Interviewer: The target is the flagellar protein FliS from Chloroflexota: MASVTELYQSNAALTASPLVRLLTVYDYALSACRQERLEELGKALRVLRESLDFTYPIAYQLAAIYQWCGELGRKGSFAEAGRLLRELRDAWAMAGRALNASSSVSGEEPYRRPLQRVHAMV

The starting antibody Fv, numbered sequentially along each chain, is: VH: EVQLLESGGDLIQPGGSLRLSCAASGVTLSGFEMSWVRQAPGKGLEWVSIIFPGGNTFYADSVKGRFTISRDNSKNTLYLQMHSLRAEDTAVYYCARLGFPLSMDVWGKGTTVTVSS VL: DIVMTQSPSFLSASVGDRVTITCRASQGIIFFLAWYQQKPGKAPKLLIQAISSLLSGVPSRFSGSGSGTEFTLTISSLQPEDFATYYCQQTLLWPLTFGQGTKVEIK

Backbone model:
Amino acid sequence: MASVTELYQSNAALTASPLVRLLTVYDYALSACRQERLEELGKALRVLRESLDFTYPIAYQLAAIYQWCGELGRKGSFAEAGRLLRELRDAWAMAGRALNASSSVSGEEPYRRPLQRVHAMV
Amino acid sequence: EVQLLESGGDLIQPGGSLRLSCAASGVTLSGFEMSWVRQAPGKGLEWVSIIFPGGNTFYADSVKGRFTISRDNSKNTLYLQMHSLRAEDTAVYYCARLGFPLSMDVWGKGTTVTVSS
Amino acid sequence: DIVMTQSPSFLSASVGDRVTITCRASQGIIFFLAWYQQKPGKAPKLLIQAISSLLSGVPSRFSGSGSGTEFTLTISSLQPEDFATYYCQQTLLWPLTFGQGTKVEIK
Repeated sequence: MASVTELYQSNAALTASPLVRLLTVYDYALSACRQERLEELGKALRVLRESLDFTYPIAYQLAAIYQWCGELGRKGSFAEAGRLLRELRDAWAMAGRALNASSSVSGEEPYRRPLQRVHAMV
Repeated sequence: EVQLLESGGDLIQPGGSLRLSCAASGVTLSGFEMSWVRQAPGKGLEWVSIIFPGGNTFYADSVKGRFTISRDNSKNTLYLQMHSLRAEDTAVYYCARLGFPLSMDVWGKGTTVTVSS
Repeated sequence: DIVMTQSPSFLSASVGDRVTITCRASQGIIFFLAWYQQKPGKAPKLLIQAISSLLSGVPSRFSGSGSGTEFTLTISSLQPEDFATYYCQQTLLWPLTFGQGTKVEIK
């Protein structure tokens, strides 16, 4: 199986929307949690943490969560790490659908999503 | 055992200045987010300020420009420097260590600030 | 600012009662919710983090639930030491904000 770095840098990832790229990293992390693969979880969390743009205040909360999930993995608590990451993933996905619907109705350029934008280089 | 102990609370007139201290034992403060929370007499809890391990800070709007949170790692001590004090700043001030995810898992005993003519 | 609204503000109950306290956020906060207990003259004590995760040493009669904007703290069988004021807190957005509190008193 390709590493998270290889998936992130693949041609498919480079042509995907920023949201889809972000969700792909989350899905990789979630798979690592289900398989209890500490090294792979750590790699995914590092990609997420290193992509944070701290000009967005929410980046501080997200950094804390990614650090905590790494600590949970090191303690063998992969199920709890997966629960937290799943909830964040679903929140990003839900926000994406809401903004797309609003953009279609208004006909104006949609507002950029501050939550999606906090990971500047997904 | 982790313990936080605040000091420096006093009776002071409006417009005055005061510095609160929070001495920590059983933990090295430099590795944690630290916060001040206040509680006016008979009222609820109000978050005041936070400092991160890297030095970044956030403040409640009611205290921005008047209060400064800081940390002296060599003394393992958190500070809140308060200027231009107002009657509505009257409260018990708690220091707190933040844990996951920015919940306050250790609290000091509090120190009382009274701003009155 | 995210406004946290608790209900009820006061609750009169007897030992052994099941007590439910509700906390509503003015917008979605995911799992960034904590519950605190405060007894008169004492500092608050963290009971629950991330909606439902009990801190070590917190009795199992305490539980938290909810999602989105609606959250509850439940005490399954109230004990004499549980008479206190309870606060919810959101930790998603700055400024961090608390609910106004719910005082649980002896009936």

All structures here are modelled, so every effect on binding is a prediction, not a measurement.

The first trial is VH F52Y + VL L93W. VH Phe52 packs against target Tyr60, while VL Leu93 grazes target Ile58 and Gln61. Is predicted affinity enhanced over the starting design?

Designer: No, diminished. The variant has no reliable pose, so its contacts cannot explain why.

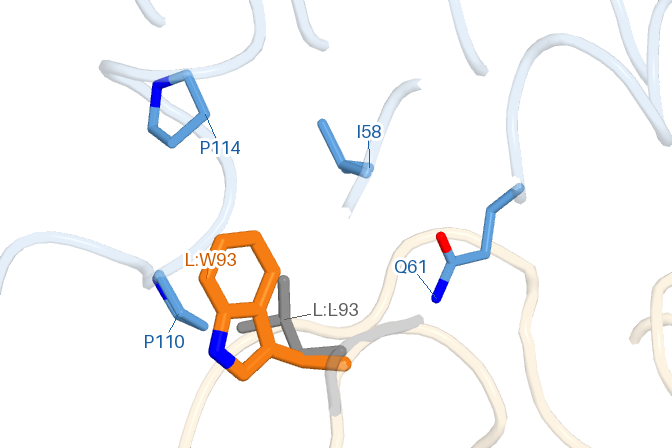
VL L93W is shown with target Ile58, Gln61, Pro110 and Pro114, the old side chain gray, the new one orange and the target blue. In every panel, a dashed line is a polar contact in that particular model; the text goes by what most predictions agree on, which may be fewer bonds.

Interviewer: How does VH F52L + VL F32R alter modelled recognition? VH Phe52 again starts against target Tyr60, and VL Phe32 lies on target Gln61, Ile65 and Leu88.

Designer: Recognition worsens greatly, and the pose is uncertain. Two aromatic rings go at once, and a charge may sit poorly beside those aliphatic target residues.

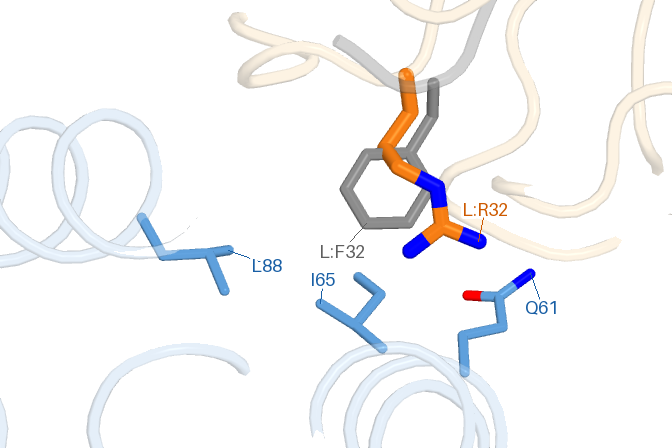
VL F32R is shown with target Gln61, Ile65 and Leu88.

Interviewer: VL Leu92 packs against target Ile58, and its backbone hydrogen-bonds to target Gln61. Will VL L92N let the binder engage more strongly?

Designer: No, less strongly, by prediction. No trustworthy pose emerges, but a polar amide is plausibly a poor partner for isoleucine.

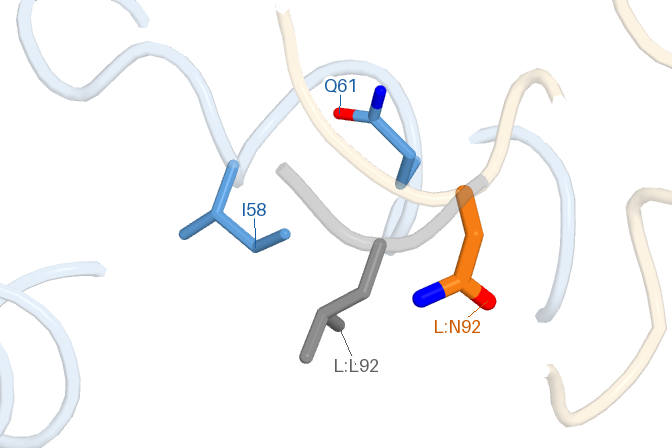
VL L92N is shown with target Ile58 and Gln61.

Interviewer: VL Thr91, in CDR-L3, only brushes target Gln61. Rate VL T91W: helps, hurts, or neutral?

Designer: It helps predicted binding greatly and becomes the running best. VL Trp91 packs against target Ile65 and hydrogen-bonds through its backbone to target Gln61. The indole probably fills space that threonine left empty. CDR-H3 also shifts: VH Phe100 trades target Ile65 and Leu84 for Gln67, and VH Pro101 trades target Ile65 for Ala64 and Trp68.

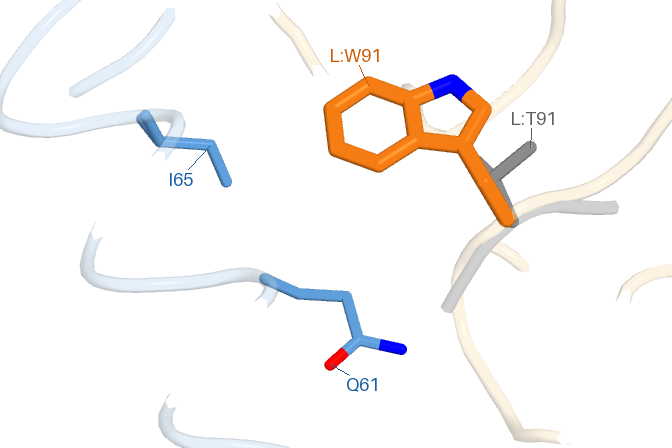
VL T91W is shown with target Gln61 and Ile65.

Interviewer: VL Ser53 touches target Trp68 and hydrogen-bonds to Glu80 and Arg83. VL Trp94 packs against target Pro57 and Gln61, hydrogen-bonding to the former's backbone and to the latter. Classify the predicted effect of VL S53N + W94F.

Designer: Strongly detrimental. VL Asn53 keeps only the bond to target Glu80. VL Phe94, lacking the indole NH, just packs against target Gln61. The lost hydrogen bonds are a likely cause.

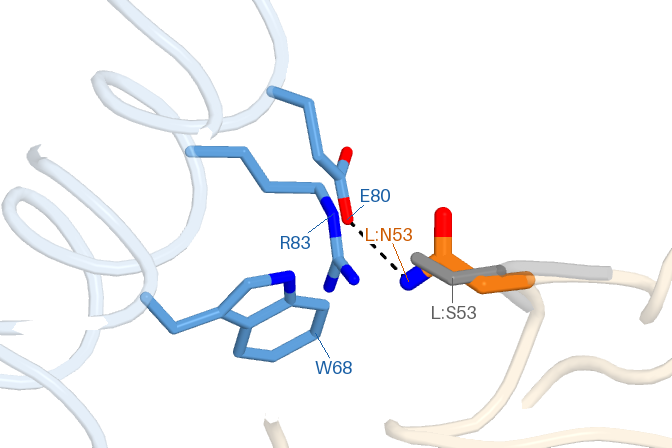
VL S53N is shown with target Trp68, Glu80 and Arg83.

Interviewer: VH Leu102 rests on target Gln61, and VL Ser53 has those same contacts. Does VH L102G + VL S53A weaken predicted binding?

Designer: Yes, severely. Neither new residue holds a steady contact, and VL Trp94 loses its bond to target Gln61. Removing both a packing side chain and a hydroxyl probably leaves too little grip.

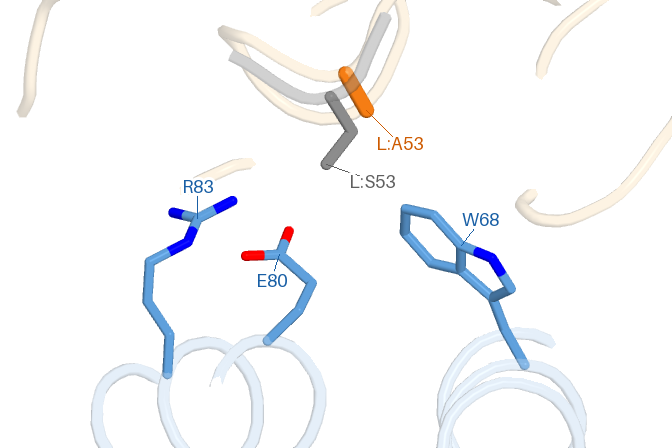
VL S53A is shown with target Trp68, Glu80 and Arg83.

Interviewer: VH Phe58 covers target Pro57 and Tyr60, with VH Leu102 on target Gln61. Does VH F58L + L102V show enhanced affinity over the running best?

Designer: No, predicted affinity is greatly diminished. VH Val102 still reaches target Gln61, but VH Leu58 has no stable contact, and VH Asn56 stops packing against target Tyr60. The ring may support that patch, though valine could share the blame.

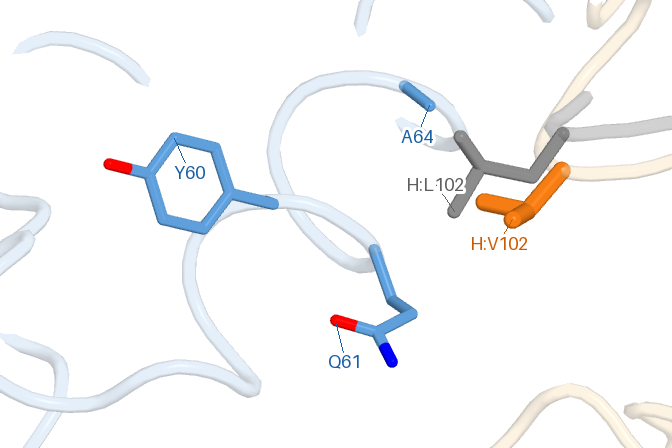
VH L102V is shown with target Tyr60, Gln61 and Ala64.

Interviewer: How does VH L102W alone, replacing that leucine on target Gln61, alter modelled recognition?

Designer: It worsens sharply. The tryptophan reaches target Gln61 and Ala64, but VH Pro101 loses Ala64, VL Gln49 loses target Trp68, and VL Ser53 loses target Arg83. Despite small gains elsewhere, the bulk seems to unsettle other contacts.

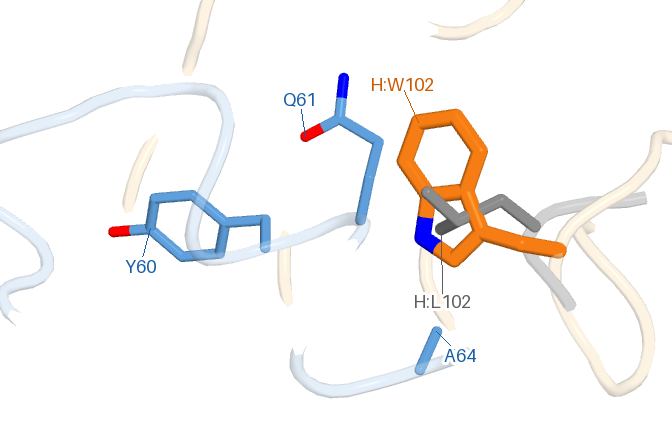
VH L102W is shown with target Tyr60, Gln61 and Ala64.

Interviewer: VH Phe52 sits on target Tyr60, while VL Trp91 contacts target Gln61 and Ile65. Will VH F52Y + VL W91Y strengthen engagement?

Designer: No, it is predicted to be much weaker. VH Tyr52 keeps its packing. VL Tyr91 keeps the backbone bond but loses target Ile65, and both VL Trp94 hydrogen bonds disappear. The smaller ring may brace CDR-L3 less well, although the VH change could contribute.

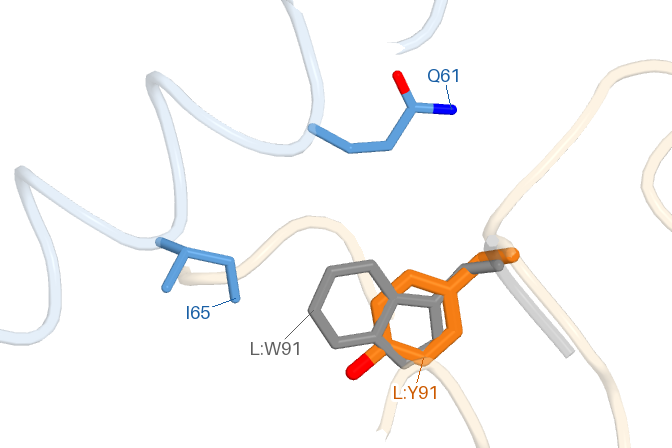
VL W91Y is shown with target Gln61 and Ile65.

Interviewer: Rate VH L102N + VL S53R, replacing the leucine on target Gln61 and the serine beside target Trp68, Glu80 and Arg83.

Designer: It hurts predicted binding badly. VH Asn102 merely skims the surface. VL Arg53 forms a salt bridge with target Glu80 but approaches the like-charged target Lys75, and the VL Ala50 backbone loses its bond to target Arg83. Repulsion and thinner packing may outweigh the bridge.

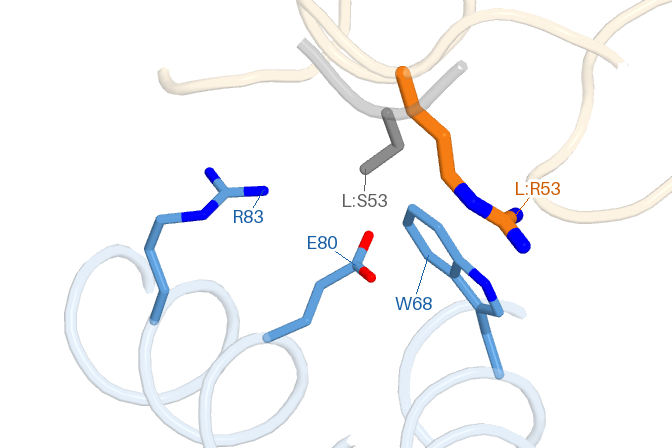
VL S53R is shown with target Trp68, Glu80 and Arg83.

Interviewer: VH Pro101 contacts target Ala64 and Trp68, and VL Phe32 contacts target Gln61, Ile65 and Leu88. How would you classify VH P101I + VL F32N?

Designer: Strongly detrimental in the model. VH Ile101 keeps both partners, but VL Asn32 only grazes target Ile65, and VL Phe31 slips off target Glu87 and Leu88. Lost aromatic packing looks likely to matter, though proline may also shape its loop.

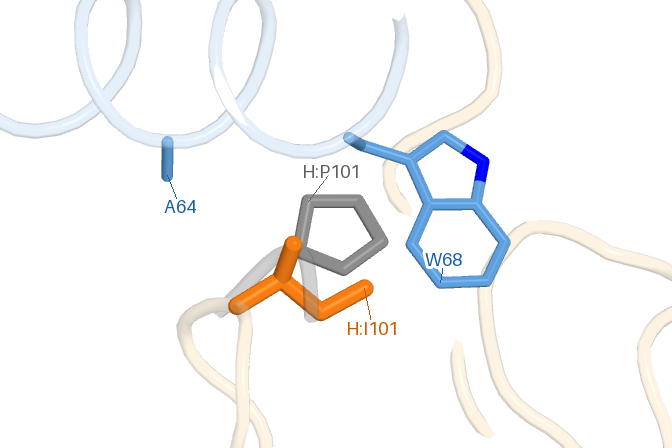
VH P101I is shown with target Ala64 and Trp68.

Interviewer: VH Phe100 now lies against target Gln67 and Glu71, while VL Leu92 offers only its backbone bond to target Gln61. Does VH F100K + VL L92F weaken predicted binding?

Designer: No, it strengthens it, giving a new running best. VH Lys100 packs along target Gln67, Trp68 and Glu71, forming a salt bridge with the glutamate. VL Phe92 keeps the backbone bond and reaches target Ile58 and Tyr111. Charge pairing, wider packing or both could explain the gain.

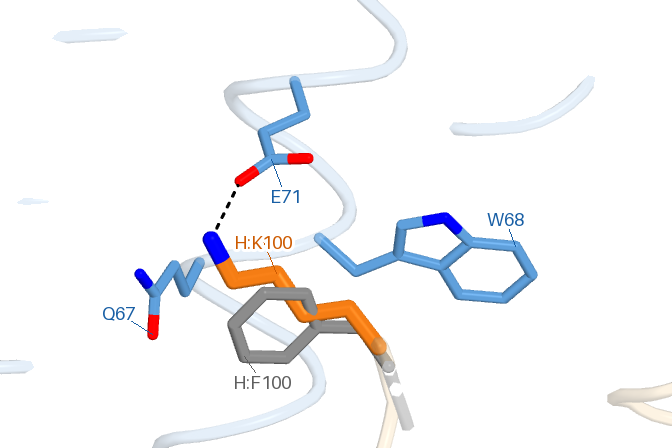
VH F100K is shown with target Gln67, Trp68 and Glu71.

Interviewer: VL Gln27 lightly touches the target's Pro110 and Tyr111. Does VL Q27V enhance predicted affinity?

Designer: No, it is comparable, so the running best stands. Valine packs against target Pro110, but this peripheral contact apparently adds little.

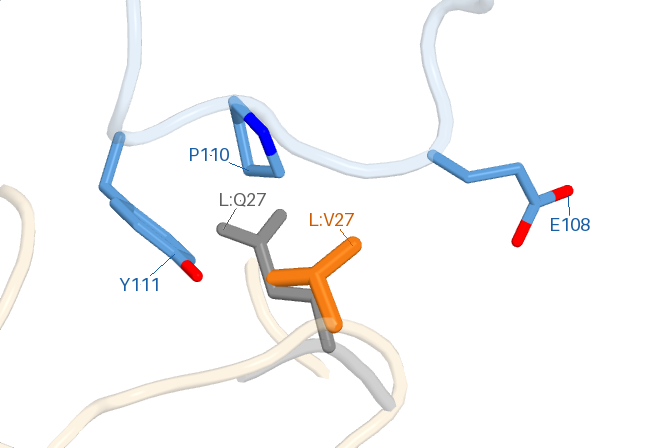
VL Q27V is shown with target Glu108, Pro110 and Tyr111.

Interviewer: Neither VH Gly54 nor VL Leu96 has a steady target contact. How does VH G54D + VL L96W alter modelled recognition?

Designer: Recognition improves, and both substitutions are kept. VH Asp54 packs against target Tyr60 and hydrogen-bonds to it, a natural pairing of carboxylate and phenol. VL Trp96 just brushes target Gln61 and might support nearby loops. Their contributions cannot be separated.

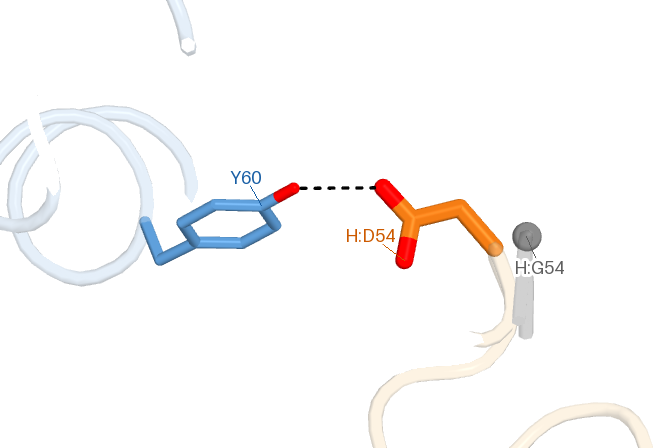
VH G54D is shown with target Tyr60.

Interviewer: Which design is best overall?

Designer: The one carrying VH G54D + F100K and VL T91W + L92F + L96W. It has a confidently modelled interface and is predicted to bind far better than the start: VH: EVQLLESGGDLIQPGGSLRLSCAASGVTLSGFEMSWVRQAPGKGLEWVSIIFPDGNTFYADSVKGRFTISRDNSKNTLYLQMHSLRAEDTAVYYCARLGKPLSMDVWGKGTTVTVSS VL: DIVMTQSPSFLSASVGDRVTITCRASQGIIFFLAWYQQKPGKAPKLLIQAISSLLSGVPSRFSGSGSGTEFTLTISSLQPEDFATYYCQQWFLWPWTFGQGTKVEIK

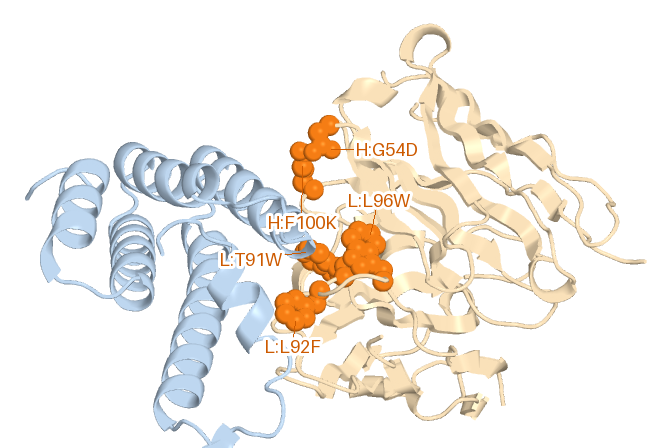
The final complex is shown with the target pale blue, the binder pale orange and the substituted side chains as orange spheres.

Interviewer: What does this target want from a binder?

Designer: The predictions favor aromatic cover over target Ile58, Gln61, Ile65 and Leu88, supplied by VL Phe31, Phe32, Trp91 and Phe92. VL Trp91 is the only gain traced to one substitution. VL Trp94 adds hydrogen bonds at target Pro57 and Gln61. Target Tyr60 suits rings at VH 52 and 58, with polar partners at VH 54 and 56.

They also favor a mid-sized leucine at VH 102 and a small hydroxyl at VL 53, facing target Glu80 and Arg83. VH Lys100 fits beside target Trp68 and Glu71, though its salt bridge is absent from the final model.

Avoid polar residues at VL 32 and 92, tryptophan at VH 102, and positive charge near target Lys75, remembering that most losses came from paired substitutions.